A phenylalanine on a helix of the target, peptide deformylase from an unclassified Flavobacteriales bacterium, sat at the heart of this binding site, among hydrophobic strand residues, charged side chains and exposed backbone. All structures and outcomes here were computed rather than measured, and real binding may differ.

Target sequence: MKLPIYIYGHPVLRKKCKIIDSSYPDLDNLITNMFDTMSGARGVGLAAPQVGLAIKLFLIDIHFIDEENNDEVFKFKRICINPEIIEKKETLQVRESEGCLSIPSLTGDVNRSNYIKVTYLDQNFKKCTEVLRGFSARVFQHEYDHLKGVLFIDYLSNEKRKMMKKKLKNIEKGKFEQLYPIVLKK

Starting 64-residue minibinder: KELTEEQYEEVFDAVLSFFHRSYQKDQRKKVSIEEIFDFLQDKFPDFDEDDLQKALDEIIEELR

Structure prediction before any mutation:
């Protein structure tokens, strides 16, 4: 089932998210619904605050196919419960464009590490440790920030944020093309 | 004969960047392997063509 996506300006996007454990009610259904939500919005990542829940959960779903034969060519699908970034190579910063399903029609260039080491719990609450690089590392860092109430626009210069102020205000008021279900601040 | 470890890592990062930029352009999740190879040839004109193709095949197998 597709859940509504909470839009920039809603307080939930600024909350510090809580750790969860295996007693969290209906978690499997939430994860299924979050994957449906992300797929319907054509996203590659989605954090629980973006569906209104201030908990330490995000999903990543990077899935590319070969357009000639529909074979998979890049697949990176993760369920990340209580994630942590335990190593970040600051000397491998890469500046690339980012967007966010909660900030529709707006993009900006963000410096992020091209190489991170992370831990998280999978859907069965089993600990995973892995090194991520490139696009996967960027998506993980982007979703991880959501759990701390940080949005990618927070990294933009004050000058760029000032230039985007009117567009951000319009987004906050729902003045954008609505391609998926949304929730605005009251 | 083959790419050095450093050259292979550069190619790997370029492939990942190709997927990222493809997605950013219009949320596209379909690619052509031939287009990836052409992009790599343009980015690394001094790398041996056969070594580059071998590296791409290995990278795609790892990412699959």
């Amino acid at each position: 089932m597709k859940l509504p996506i909470y839009i920039y300006g809603h307080p939930v996007l600024r909350k510090k998210c809580k750790i969860i454990d295996s007693s969290y009610p209906d978690l499997d259904n939430l994860i299924t619904n979050m994957f449906d939500t992300m797929s319907g919005a054509r996203g590659v990542g989605l954090a629980a605050p973006q569906v209104g829940l201030a908990i330490k959960l995000f999903l990543i779903d990077i899935h590319f196919i070969d357009e000639e034969n529909n074979d998979e060519v890049f697949k990176f699908k993760r369920i990340c419960i209580n994630p942590e970034i335990i190593e970040k190579k600051e000397t491998l910063q890469v500046r690339e464009s980012e967007g966010c399903l909660s900030i529709p029609s707006l993009t900006g260039d963000v410096n992020r590490s091209n190489y991170i080491k992370v831990t998280y719990l999978d859907q069965n609450f089993k600990k995973c440790t892995e090194v991520l690089r490139g696009f996967s590392a960027r998506v993980f860092q982007h979703e991880y920030d959501h759990l701390k109430g940080v949005l990618f626009i927070d990294y933009l210069s004050n000058e760029k944020r000032k230039m985007m102020k009117k567009k951000l205000k319009n987004i906050e008021k729902g003045k954008f093309e609505q391609l998926y279900p949304i929730v605005l601040k009251k | 004969k083959e790419l050095t470890e450093e050259q292979y890592e550069e190619v790997f990062d370029a492939v990942l960047s190709f997927f990222h930029r493809s997605y950013q352009k219009d949320q596209r999740k379909k690619v052509s392997i031939e287009e990836i190879f052409d992009f790599l040839q343009d980015k690394f004109p001094d790398f041996d063509e056969d070594d580059l193709q071998k590296a791409l095949d290995e990278i795609i197998e790892e990412l699959r």

The binder's first helix ran across the site, with its H20 and Y23 against that phenylalanine, target F135. Binder F19 lay on target F64, V73 and F74, while binder E9, F12, D13 and L16 gathered around target R133. The following loop paired its backbone with target I65 and E67, and the third helix reached target V73 to K75. All swaps were in the binder, each variant being built on the best design so far.

The first variant, F12->N with R28->N, was predicted to be very harmful. Helical F12 had rested on target R133, and loop residue R28 had formed a salt bridge with target E67. Short, neutral asparagine offers neither a ring nor a charge, but the variant could not be placed reliably on the target, and neither swap could be singled out.

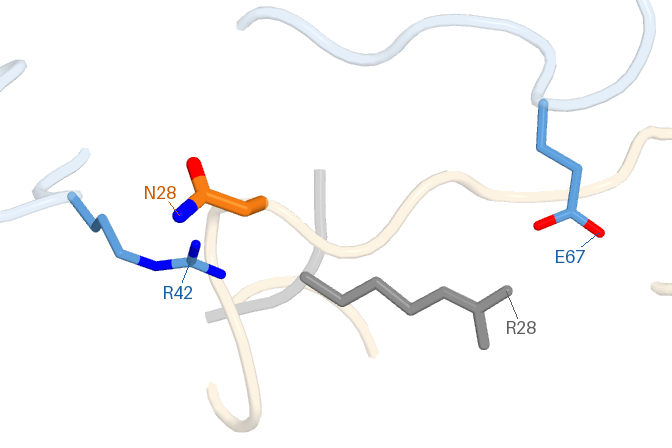
R28->N near target R42 and E67, overlaid on the earlier pose, with the old side chain gray, the new one orange and target residues blue. Here and below, any dashes link polar atoms that lie close in one sampled model; a bond that most other predictions lack is treated as absent in the text.

With F12->Y and H20->Y, predicted binding was stronger. Y12 still lay against target R133, and Y20 kept the histidine's contacts with target E96, F135 and R138 and its hydrogen bond to the S97 backbone. Binder F19 now reached target F135, while binder Q27 lost its bond to the backbone of target A41. The larger ring at position 20 may have filled its space better, though the swaps were not separated. Both were carried forward.

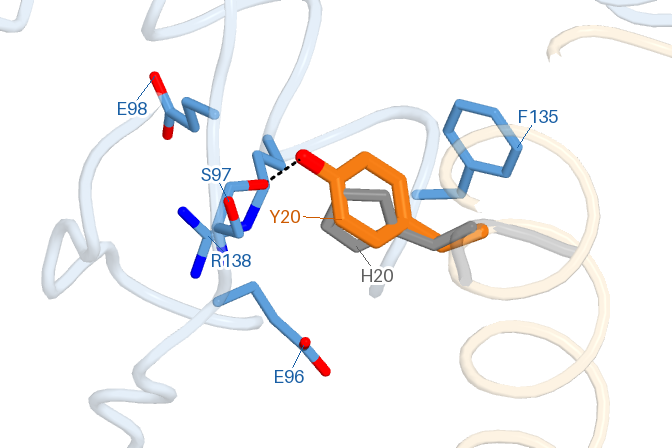
H20->Y among target E96, S97, E98, F135 and R138.

R64->K, at the binder's C-terminus, left predicted affinity about level. Arginine had hydrogen-bonded to the backbone of target E72, whereas lysine leaned on target V73, apparently an even trade. The arginine stayed.

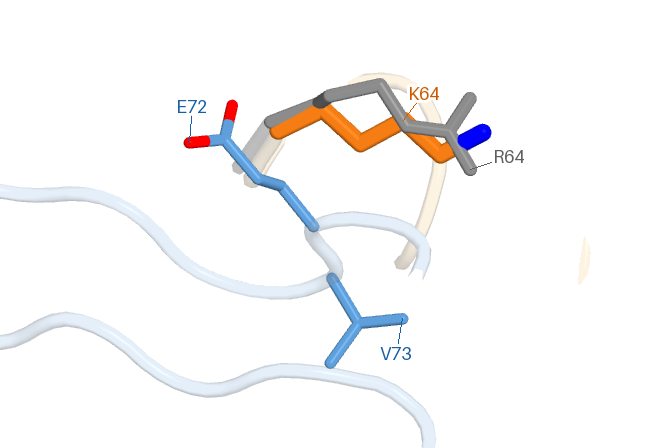
R64->K beside target E72 and V73.

Y20->I together with K30->E made predicted affinity fall sharply, and no dependable pose emerged. Isoleucine lacks the ring that had met target F135 and R138, and its side chain cannot hydrogen-bond to target S97. In the loop, K30 had lain along target I65 and E67, so glutamate there may have been repelled by E67. Either change could have caused the drop.

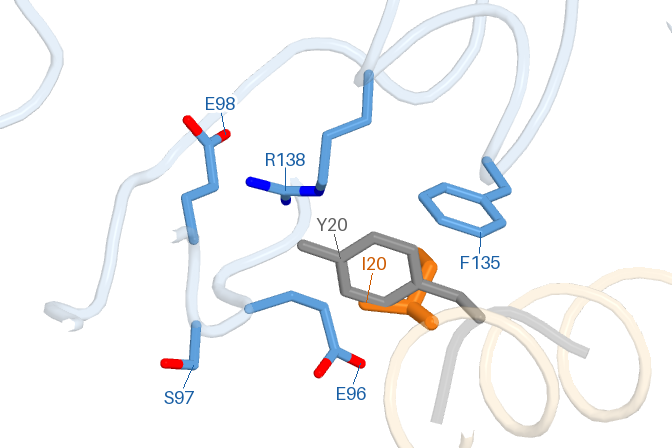
Y20->I with target E96, S97, F135 and R138.

The combination of E9->S, F19->L, Q24->M and V31->S gave much weaker predicted binding. E9 and Q24 had made hydrogen bonds with target R133 and S97, respectively. F19 had covered target F64, V73, F74 and F135, and V31 had also touched F64. Shrinking both hydrophobic side chains plausibly left that patch underfilled, but the new complex was too uncertain to confirm it.

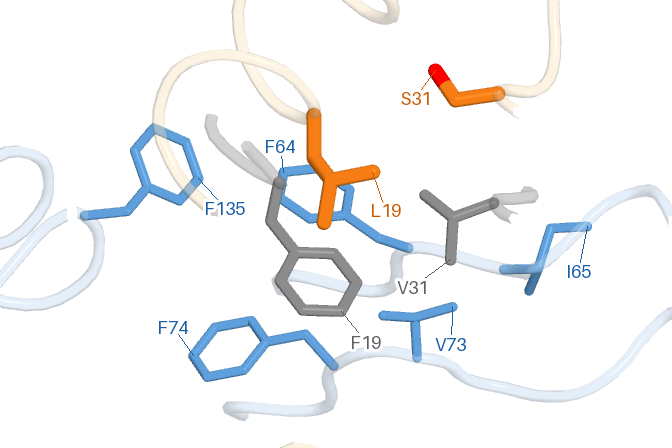
V31->S and F19->L near target F64, I65, V73, F74 and F135.

On its own, S17->Y in the first helix was predicted to be strongly harmful. Serine had only grazed target E96, and tyrosine pressed against it. The added contact did not explain the loss, although a large, rigid ring may have been awkward to fit there.

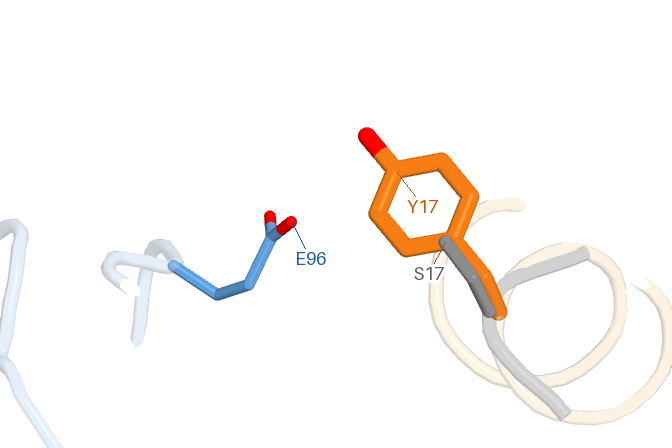
S17->Y next to target E96.

Predicted affinity fell steeply with E9->W, D13->W, Y23->M and K30->V, and the binder's placement became unclear. The tryptophans removed the acids near target R133, including the salt bridge from D13. Y23 had bonded to the backbone of target R42 while touching target V44 and F135, a double role that methionine is poorly equipped for. Valine shortened the side chain lying along target I65 and E67. The share of each was unknown.

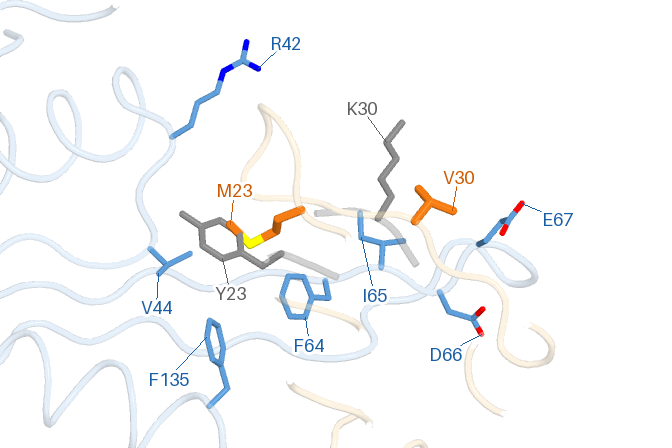
Y23->M and K30->V with target R42, V44, I65, E67 and F135.

Pairing L16->M with F19->Y also left predicted binding far weaker, with no trustworthy pose. L16 had touched target F74, R133 and G134, next to the hydrophobic patch under binder F19. Both swaps were chemically modest, but a hydroxyl may have been costly to bury in that patch, and an effect of the more flexible methionine could not be excluded.

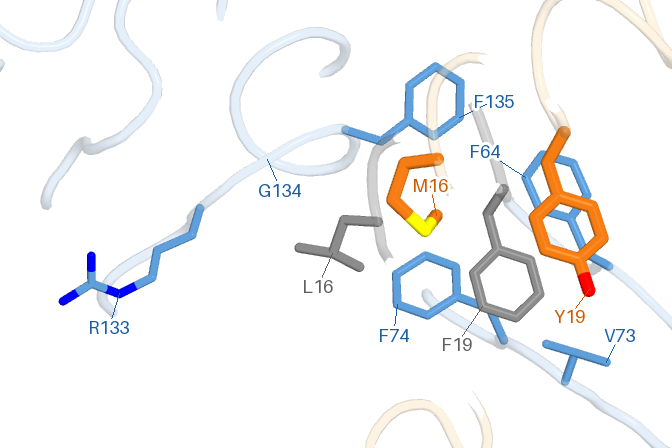
L16->M and F19->Y among target F64, V73, F74, R133, G134 and F135.

Y12->F with I60->Q was predicted to be harmless, but no gain. The restored phenylalanine only brushed target R133. In the third helix, glutamine kept isoleucine's contact with target V73 and added a hydrogen bond to its backbone, while binder R64 lost its bond to target E72. This hinted that the Y12 hydroxyl mattered little, unless the changes offset each other. Neither was kept.

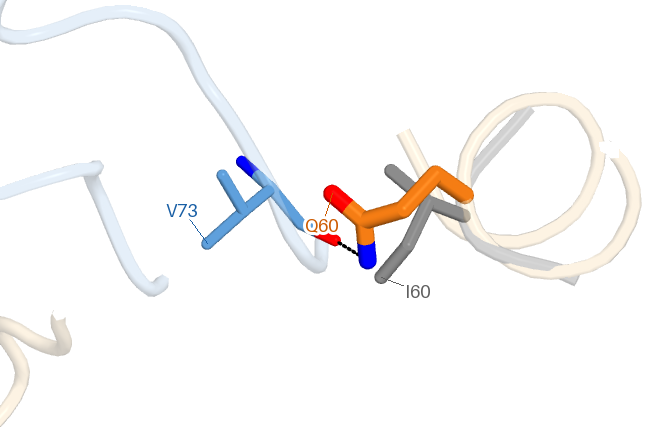
I60->Q beside target V73.

A variant carrying V31->Y, I33->Q, E35->D and L63->F had far weaker predicted binding and no well-defined position on the target. V31, I33 and L63 had made hydrophobic contacts with target F64, V73 and F74, respectively, and E35 had sat near the like charge of target E67. Because V31 and L63 also paired with the target's backbone, bulkier rings might have pushed those bonds apart, though no swap was isolated.

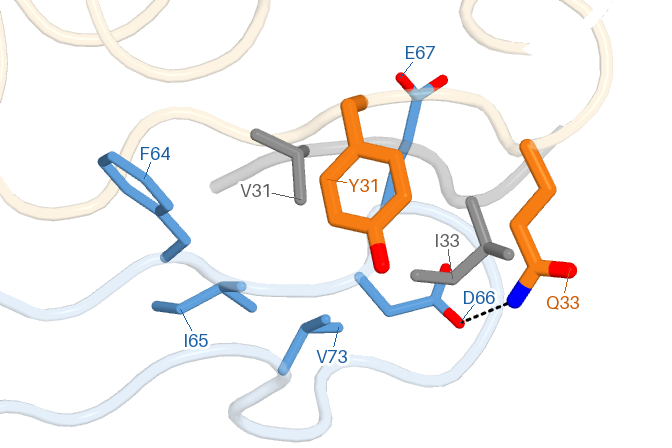
V31->Y and I33->Q near target F64, I65, D66, E67 and V73.

Predicted affinity rose with the single swap L16->N. Asparagine gave up leucine's contacts with target F74 and R133, stayed against G134, and formed a hydrogen bond to the backbone of F135. Elsewhere, binder Y23 gained contact with target G43, binder Q27 regained its bond to target A41, and binder R64 touched target V73. Backbone groups near the start of a helix often lack partners, which may be why a small amide suited this spot. N16 joined the best design so far.

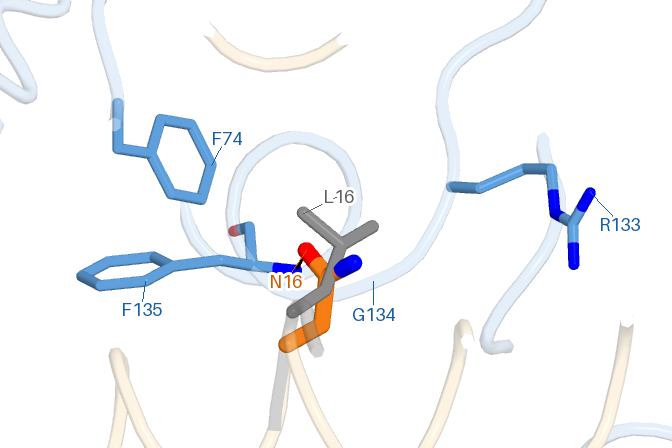
L16->N with target F74, R133, G134 and F135.

Together, Y12->Q, F19->W, Y20->V and Q24->I were predicted to be severely harmful, leaving no credible pose. These first-helix swaps took a ring off target R133, enlarged the one on the hydrophobic patch, and removed the side chains that had bonded to the backbone of target S97. As with isoleucine earlier, a branched aliphatic residue at position 20 accompanied a large loss, again alongside other changes.

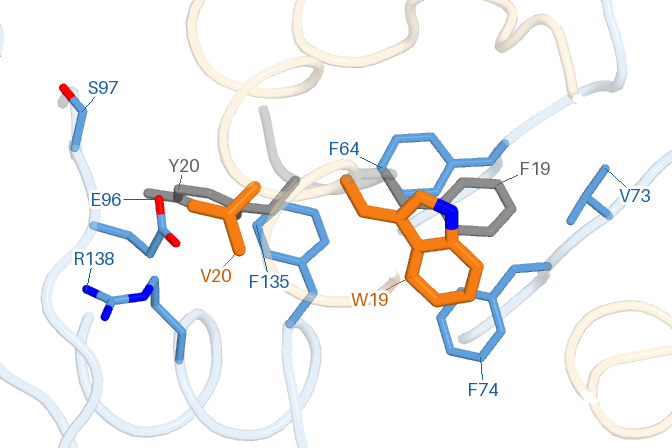
Y20->V and F19->W among target F64, V73, F74, E96, S97, F135 and R138.

The set E2->G, S17->L, Q24->M and S32->T was predicted to be helpful. Position 2 had no lasting contact with the target before or after. L17 lay against target E96, to which serine had by then been hydrogen-bonded, and M24 exchanged glutamine's bond to target S97 for packing against S97 and E98. In the loop, T32 touched target E68 instead of E67. The backbone bond from binder Q27 to target R42 was lost, as was the packing of binder I33 on target V73. Nonpolar side chains may have covered the target's E96 to E98 strand better, but no single swap could take the credit. All were carried forward, and methionine at position 24 now seemed an unlikely sole cause of the earlier loss it had accompanied.

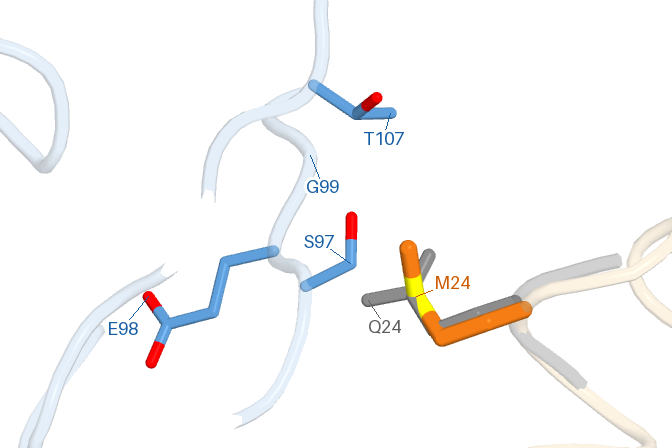
Q24->M near target S97, E98, G99 and T107.

After V31->H, predicted binding was weaker. Histidine preserved valine's contact with target F64 and its backbone pairing with I65 and E67, but binder Q27 and K29 lost their bonds to the backbone of target A41 and G43. Binder E34 also left the vicinity of target E68, easing a like-charge approach. The larger, more polar ring probably disturbed the loop's fit, and valine stayed.

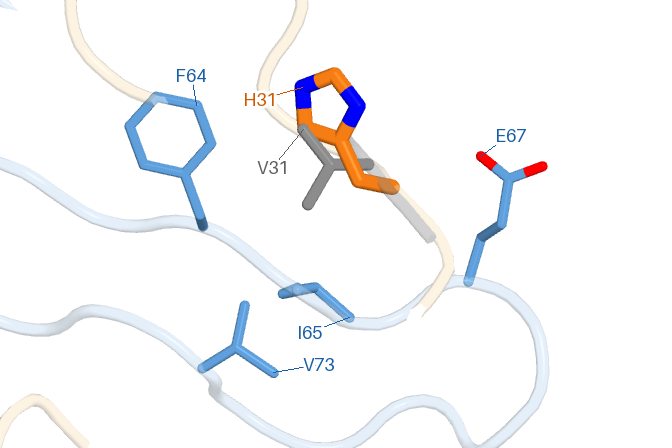
V31->H beside target F64, I65, E67 and V73.

The loop swaps K29->G and K30->R made little difference to predicted affinity. Glycine kept the backbone pairing with target I65 but lost lysine's bond to target G43, and arginine remained on target E67 while leaving I65. Binder Q27 also lost its bonds to the backbone of target A41 and R42. Those bonds thus seemed dispensable or compensated here, so similar losses might not fully explain the V31->H result. The variant was set aside.

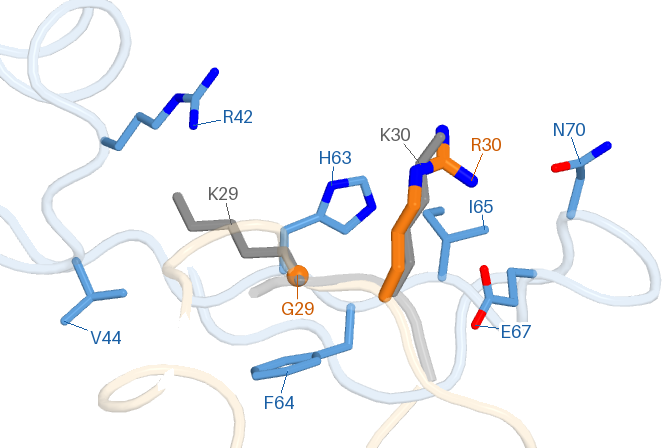
K29->G and K30->R with target R42, V44, H63, F64, I65 and E67.

E9->D with I33->A was predicted to be harmless, without improving the design. Aspartate formed a salt bridge with target R133, which glutamate had by then scarcely reached. In the second helix, isoleucine had only skimmed target D66 and V73, whereas alanine's backbone bonded to D66, and binder T32 gained contact with target E67. The extra contacts brought no evident benefit, and neither swap was kept.

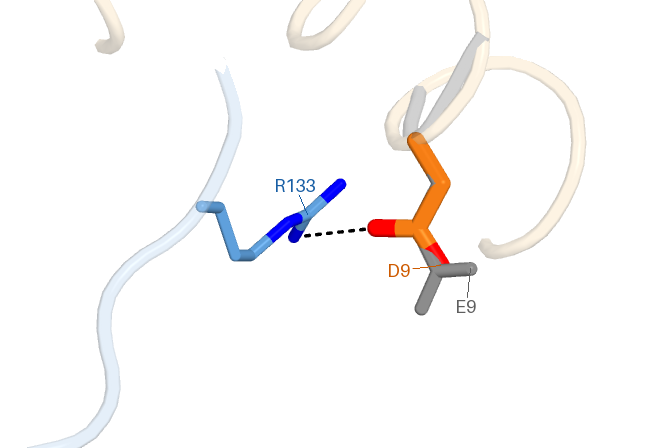
E9->D next to target R133.

The best design overall carried E2->G, F12->Y, L16->N, S17->L, H20->Y, Q24->M and S32->T. Its predicted binding was much stronger than that of the starting design, and its interface was modelled with confidence.

Final sequence: KGLTEEQYEEVYDAVNLFFYRSYMKDQRKKVTIEEIFDFLQDKFPDFDEDDLQKALDEIIEELR

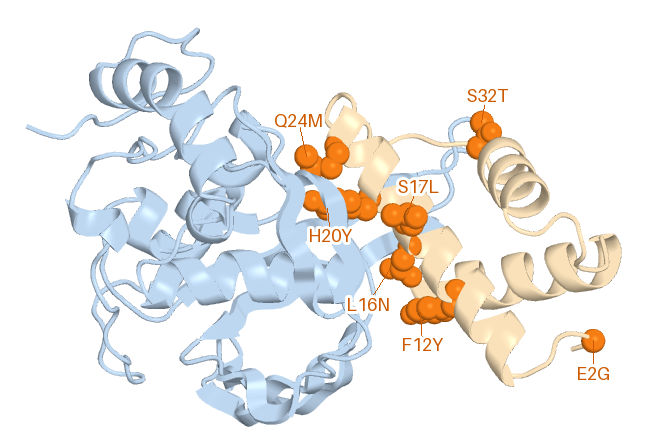
The whole final complex, with the target pale blue, the binder pale orange and side chains that differ from the start as orange spheres.

For this target, the predictions favored a helix presenting aromatic side chains around target F135: phenylalanine at binder position 19 on the F64, V73 and F74 patch, and tyrosines at 20 and 23 that also bonded to the backbone of target S97 and R42. That evidence came from combined swaps, whereas the gain from asparagine at 16, bonding to the target's backbone, was isolated. Leucine at 17 and methionine at 24 were favored as part of a group. The preferred design also retained a ring at 12 and an acid at 13 against target R133, arginines at 21 and 28 opposite target E96 and E67, and backbone pairing through positions 29, 31 and 63, with a compact valine at 31.

The predictions argued most directly against tyrosine at binder position 17 and histidine at 31. Less certainly, they disfavored aliphatic replacements at 20 or 23, any tested departure from phenylalanine at 19, and removing or reversing the charges facing target R133 and E67. Positions 9, 29, 33, 60 and 64 tolerated some change, and added contacts alone did not ensure stronger predicted binding.